# A helical hairpin against a MarR-family regulator

The starting design is a 66-residue minibinder that lays two helices, joined by a short loop, across a MarR-family DNA-binding transcriptional regulator. All structures and binding outcomes here come from computational prediction, not experiment.

Target: MDFARAKQVNDAVRTLAMRHRAAAAQLLAPLGLHPGQEVLLLELHASGPRTQAQLAAASGCEPPTITGSVRRLEAAGLVVRRPSPTDGRATIVELSDRARSLLPALEDAWCELAARTLAAVSTDPDGLTATLAEAAEGLRPPG

Starting binder: SPMSEEDQARVDQLRQELDEAFDRENELLRELDEAGENAPELDRQLDEIEDRIDEILQEIIDIMDQ

The binder spans two patches. Near its loop, Leu29, Leu32, Asp33 and Leu46 rest on the target helix running from Pro64 to Arg72, while Asp47 and Glu50 pair with the target's Arg72. Farther along the hairpin, Phe22, Leu57, Ile60 and Ile61 cover the target's Met18, Arg19 and Arg21. Every mutation is in the binder, and each design is built on and compared with the best design so far.

## The helix faces and the loop

Arg15→Trp makes no appreciable difference to the prediction and is not kept. In the first helix, the arginine sits near a like charge, the target's Arg14. Tryptophan removes that pairing and lies against the target's Arg14 and Met18, yet the new contacts bring no clear gain.

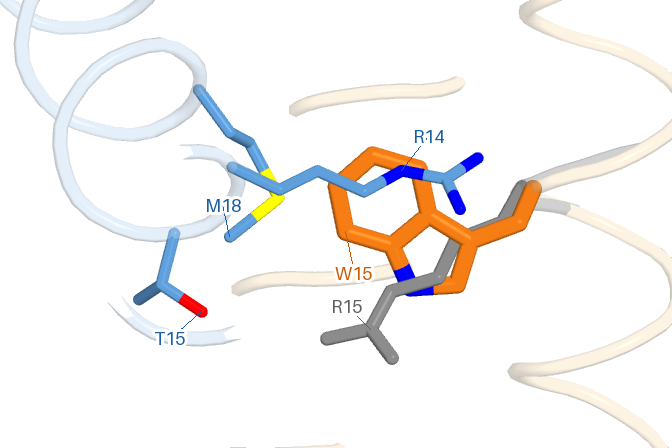
Arg15→Trp beside the target's Arg14, Thr15 and Met18, with the old side chain gray, the new one orange and target residues blue. These views use one predicted model apiece and draw its polar contacts as dashes; the text counts only contacts that most of the models share.

Phe22→Asn/Gly36→Glu/Asp51→Leu is strongly disfavored by the calculation, which finds no reliable placement for the binder. Originally Phe22 leans on the target's Arg21, the loop's Gly36 makes a backbone hydrogen bond to the target's Arg71, and Asp51 is peripheral. Losing an aromatic face or a flexible glycine could each be costly.

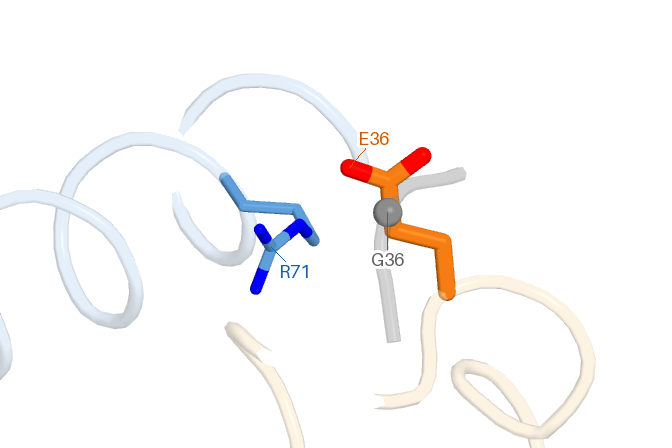
Gly36→Glu with the target's Arg71.

Leu46→Ala, in the second helix, leaves predicted binding about level, so leucine stays. Both side chains touch the target's Arg72, suggesting that this contact needs little bulk.

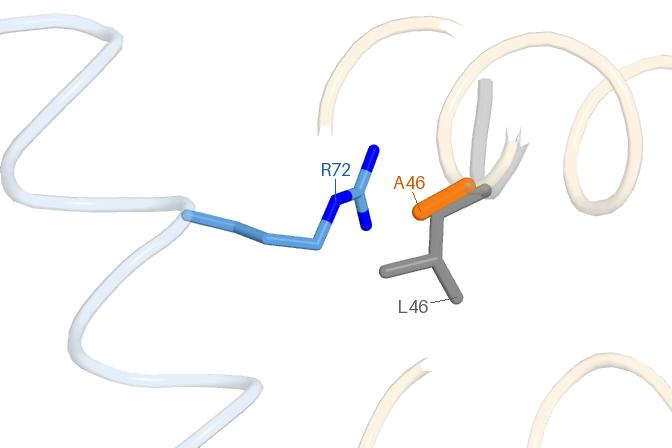
Leu46→Ala with the target's Arg72.

With Asp33→Ala, the binder is far more likely to bind, by the model, and this becomes the best design so far. Either residue, at the end of the first helix, sits against the target's Thr67. New bonds appear nearby, from the Ala35 backbone to the target's Arg71 and from Asp43 to the target's Arg72. Removing a carboxylate that is costly to shield from water may let this end settle better.

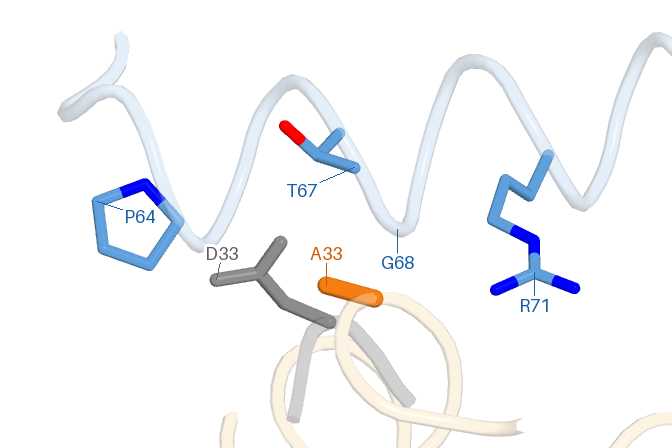
Asp33→Ala among the target's Pro64, Thr67, Gly68 and Arg71.

The calculation favors Asp43→Asn/Asp54→Thr/Leu57→Glu, and all three second-helix mutations are carried forward. Glu57 retains leucine's packing against the target's Met18 and Arg21 and adds a salt bridge to that arginine. Asn43 trades a salt bridge with the target's Arg72 for hydrogen bonds, while position 54 remains marginal. The new charge pair is a plausible cause, though it is not isolated.

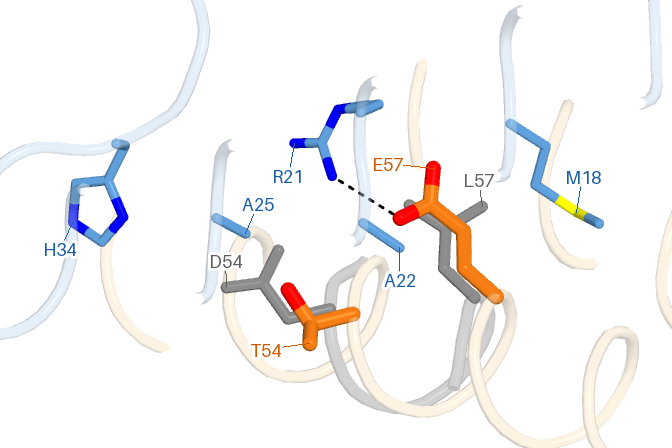
Leu57→Glu and Asp54→Thr near the target's Met18, Arg21, Ala22, Ala25 and His34.

Arg15→Trp/Glu34→Pro is also favored, and the pair joins the best design so far. Tryptophan again replaces a like-charge encounter with packing across the target's Arg14 and Met18. Pro34, like the glutamate, only grazes the target's Arg71, but it may stiffen the loop. Since tryptophan alone was neutral earlier, the gain could reflect the proline, the combination or the changed background.

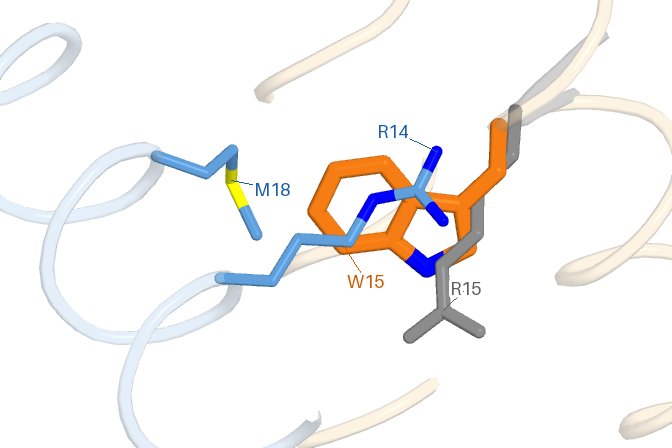
Arg15→Trp with the target's Arg14 and Met18.

## Around the target's Arg72

Leu29→Trp/Arg30→Leu/Asp47→Arg makes binding much less likely, by the model. Trp29 shifts from the target's Thr65 toward Ser69 and Arg72, and Leu30 largely gives up the contact with the target's Pro64. Arg47 puts a positive charge where aspartate paired with the target's Arg72, and the binder's Asn43 loses its bonds to that residue too. Crowding and charge reversal probably disrupt this cluster.

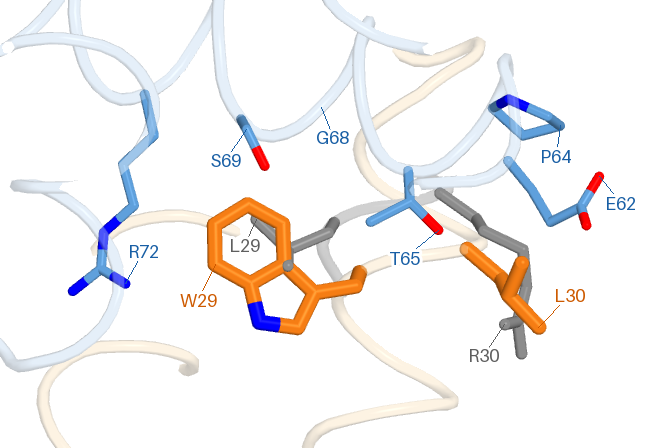
Leu29→Trp and Arg30→Leu beside the target's Glu62, Pro64, Thr65, Gly68, Ser69 and Arg72.

Ala35→Pro/Asp47→Pro/Ile60→Val is disfavored. Val60 still reaches the target's Met18, but the backbone bonds from binder positions 33 and 35 to the target's Arg71 disappear, with only one gained at Pro34. Both Asp47's salt bridge and Asn43's hydrogen bonds to the target's Arg72 are lost. A mid-helix proline may also distort the scaffold.

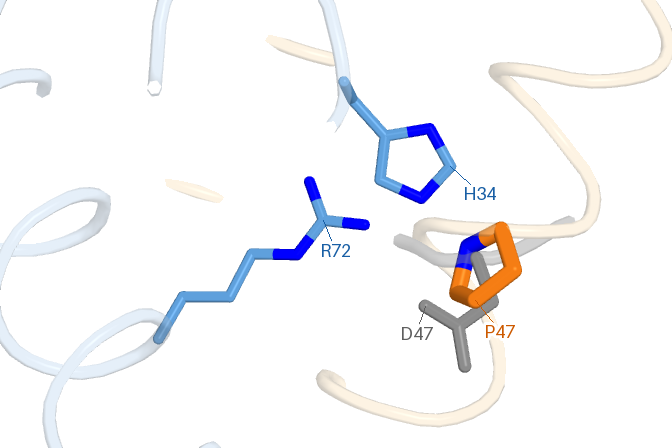
Asp47→Pro near the target's His34 and Arg72.

Asn43→Lys/Ile60→Phe/Asp65→Pro is heavily disfavored, with no dependable complex predicted. The original residues engage the target's Arg72, Met18 and Arg19, respectively. Charge repulsion, extra bulk and a lost salt bridge are all possible causes that cannot be separated.

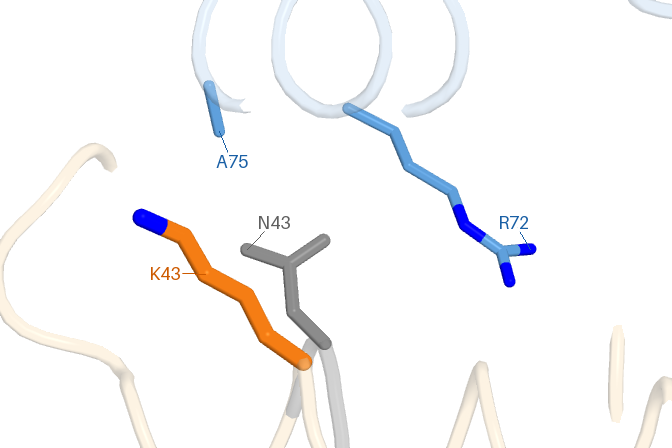
Asn43→Lys with the target's Arg72 and Ala75.

## The flanks of the target's Met18

By the model, Trp15→Arg/Arg30→Tyr is less likely to bind. Arg15 gives up the target's Met18 and restores the like charge beside Arg14, while Tyr30 contacts the target's Thr65 instead of Pro64. This fits a useful role for tryptophan in this background, although tyrosine may share the blame.

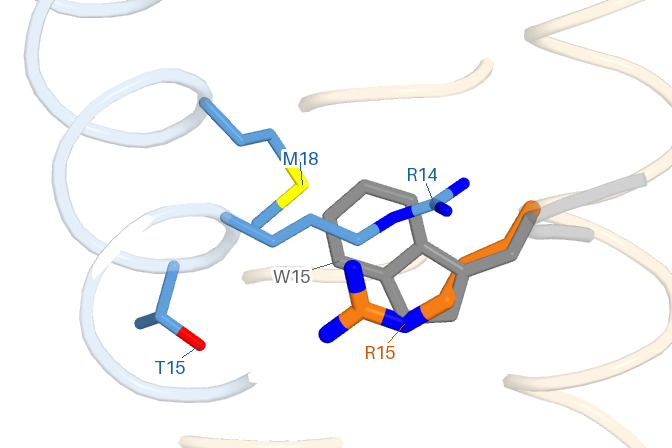
Trp15→Arg beside the target's Arg14, Thr15 and Met18.

The calculation disfavors Ala39→Asp/Glu57→Ala. Ala57 still touches the target's Met18 but loses both packing and charge pairing with Arg21. Position 39 loses its faint contact with the target's Arg71. The binder's Gly36 and Asn38 gain bonds to that arginine, evidently without compensating.

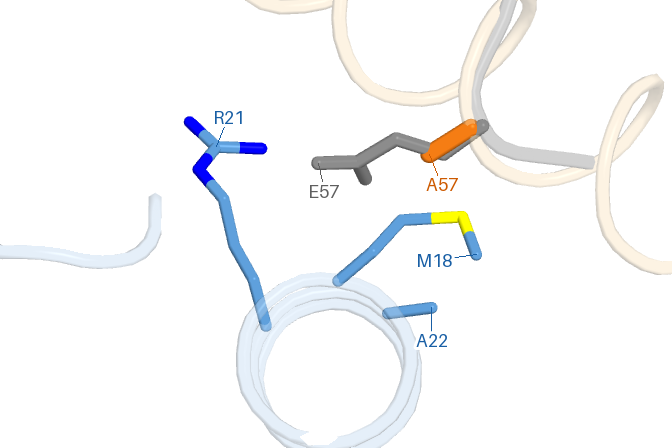
Glu57→Ala with the target's Met18, Arg21 and Ala22.

## Across the two patches

Ala33→Phe is disfavored on its own. The backbone bond to the target's Arg71 and the contact with Thr67 survive, but alanine's packing against the target's Pro64 does not. The ring appears too large to nestle there.

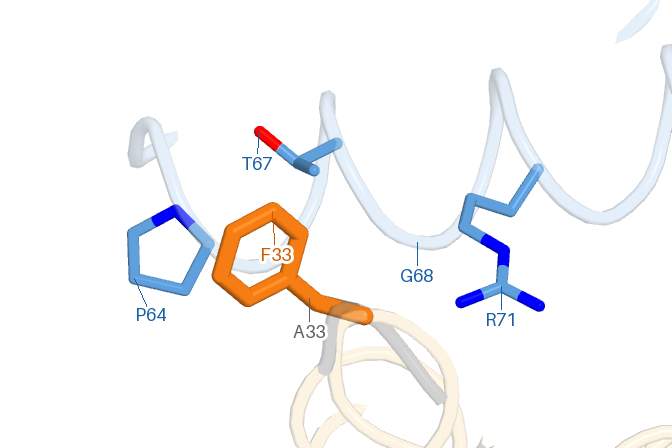
Ala33→Phe among the target's Pro64, Thr67, Gly68 and Arg71.

Leu18→Trp/Ala33→Arg/Met64→Phe likewise lowers the modelled likelihood of binding. Trp18 makes fuller contact with the target's Met18 than leucine does, and position 64 stays peripheral. Arg33, however, misses the target's Pro64, while Ala35 and Asn43 each lose a hydrogen bond to the target. A large residue at 33 is again a suspect.

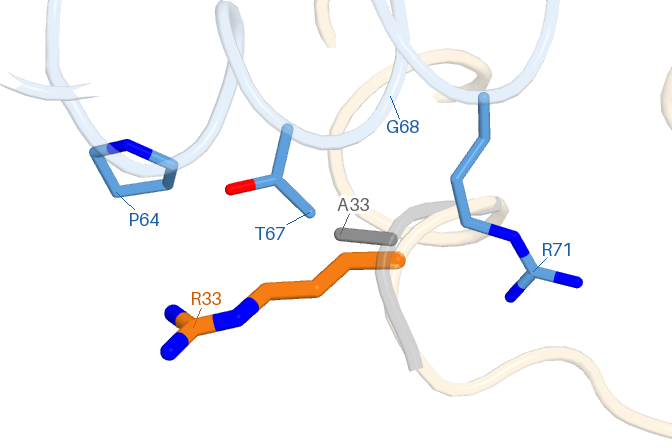
Ala33→Arg among the target's Pro64, Thr67, Gly68 and Arg71.

The calculation is essentially indifferent to Glu57→Asp, and glutamate is retained. Aspartate loses packing on the target's Arg21 but keeps the salt bridge and the contact with Met18. Charge seems to matter more than length here.

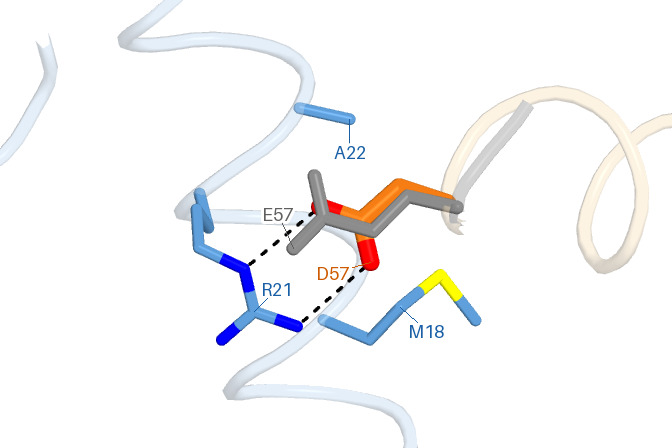
Glu57→Asp with the target's Met18, Arg21 and Ala22.

Trp15→Arg/Asp19→Gly/Phe22→His is less likely to bind in the model. Arg15 again faces the target's Arg14, now without the salt bridge from Asp19, and His22 only brushes the target's Arg21, where phenylalanine packed. Glycine may also weaken the first helix.

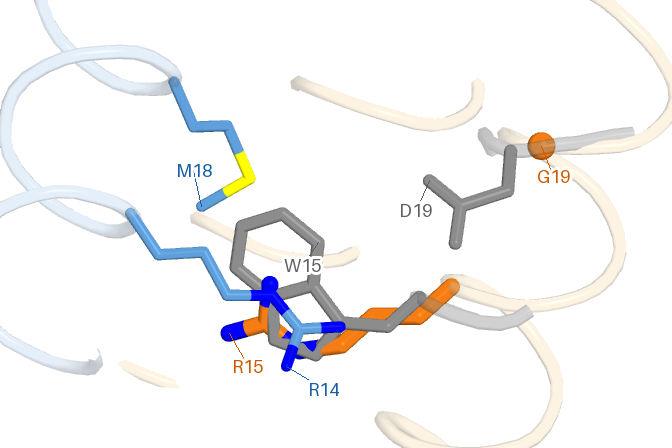
Trp15→Arg and Asp19→Gly beside the target's Arg14 and Met18.

Ala33→Val/Leu46→Gln is disfavored, although both positions keep their contacts. Nearby, the binder's Arg30 lets go of the target's Pro64, and Ala35 loses its bond to the target's Arg71. Branched valine may nudge the loop, but an effect of glutamine cannot be excluded.

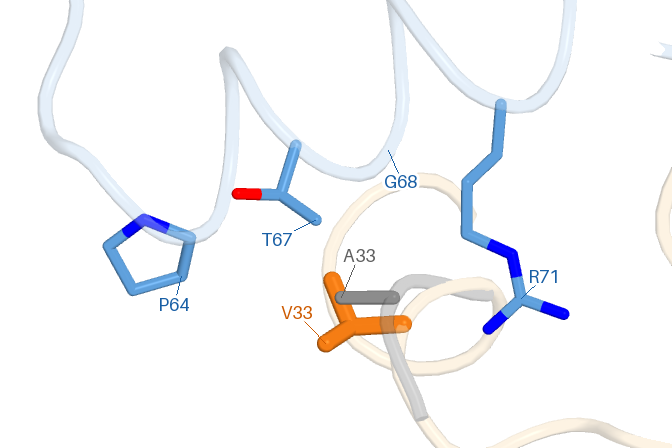
Ala33→Val among the target's Pro64, Thr67, Gly68 and Arg71.

Arg30→Glu/Asn43→Asp is neither favored nor disfavored, and is not adopted. Glu30 only skims the target's Pro64, where arginine packed, while Asp43 keeps the backbone bond to the target's Arg72 and restores the salt bridge. Either both positions are tolerant or the effects cancel.

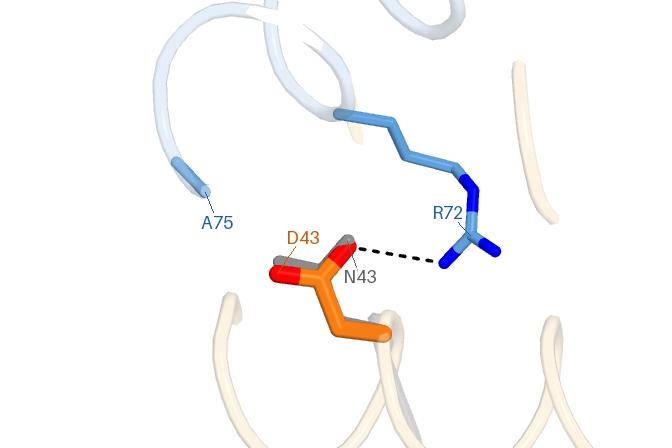
Asn43→Asp with the target's Arg72 and Ala75.

## The interface as a whole

The best design overall carries Arg15→Trp/Asp33→Ala/Glu34→Pro/Asp43→Asn/Asp54→Thr/Leu57→Glu. Its interface is confidently predicted, and by the model it is far more likely to bind than the starting design.

Final binder: SPMSEEDQARVDQLWQELDEAFDRENELLRELAPAGENAPELNRQLDEIEDRITEIEQEIIDIMDQ

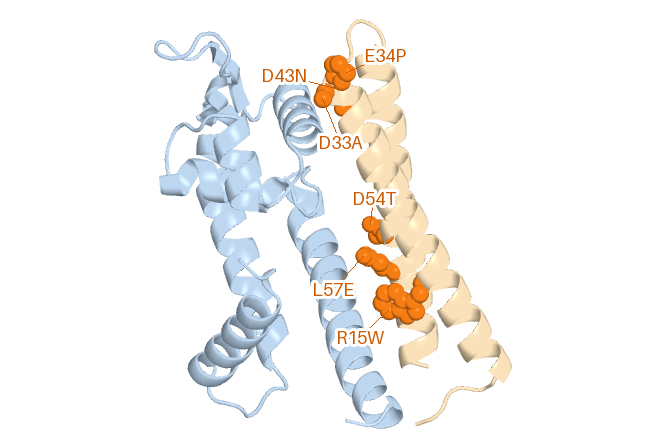
The final complex, with the target pale blue, the binder pale orange and side chains that differ from the start as orange spheres.

The predictions favor a small, uncharged residue at binder position 33, against the target's Pro64 and Thr67. Alanine there is the only mutation to give a gain on its own. Leu29 and Leu32 pack alongside it, and the backbone of residues 32, 33 and 35 holds the target's Arg71.

The target's other interface arginines appear to want acidic or polar partners: binder Asp19 for Arg14, Asp65 for Arg19, Glu or Asp at 57 for Arg21, and Asp47 with Asn or Asp at 43 for Arg72. The favored design also covers the target's Met18 with Trp15, Ile60 and Ile61, and rests Phe22 on the target's Arg21. Position 46 tolerates a smaller side chain.

The model argues most directly against aspartate or bulk at 33. Positive charges facing the target's Arg72, prolines in the second helix and loss of Phe22 also look best avoided, though that evidence comes only from combined mutations.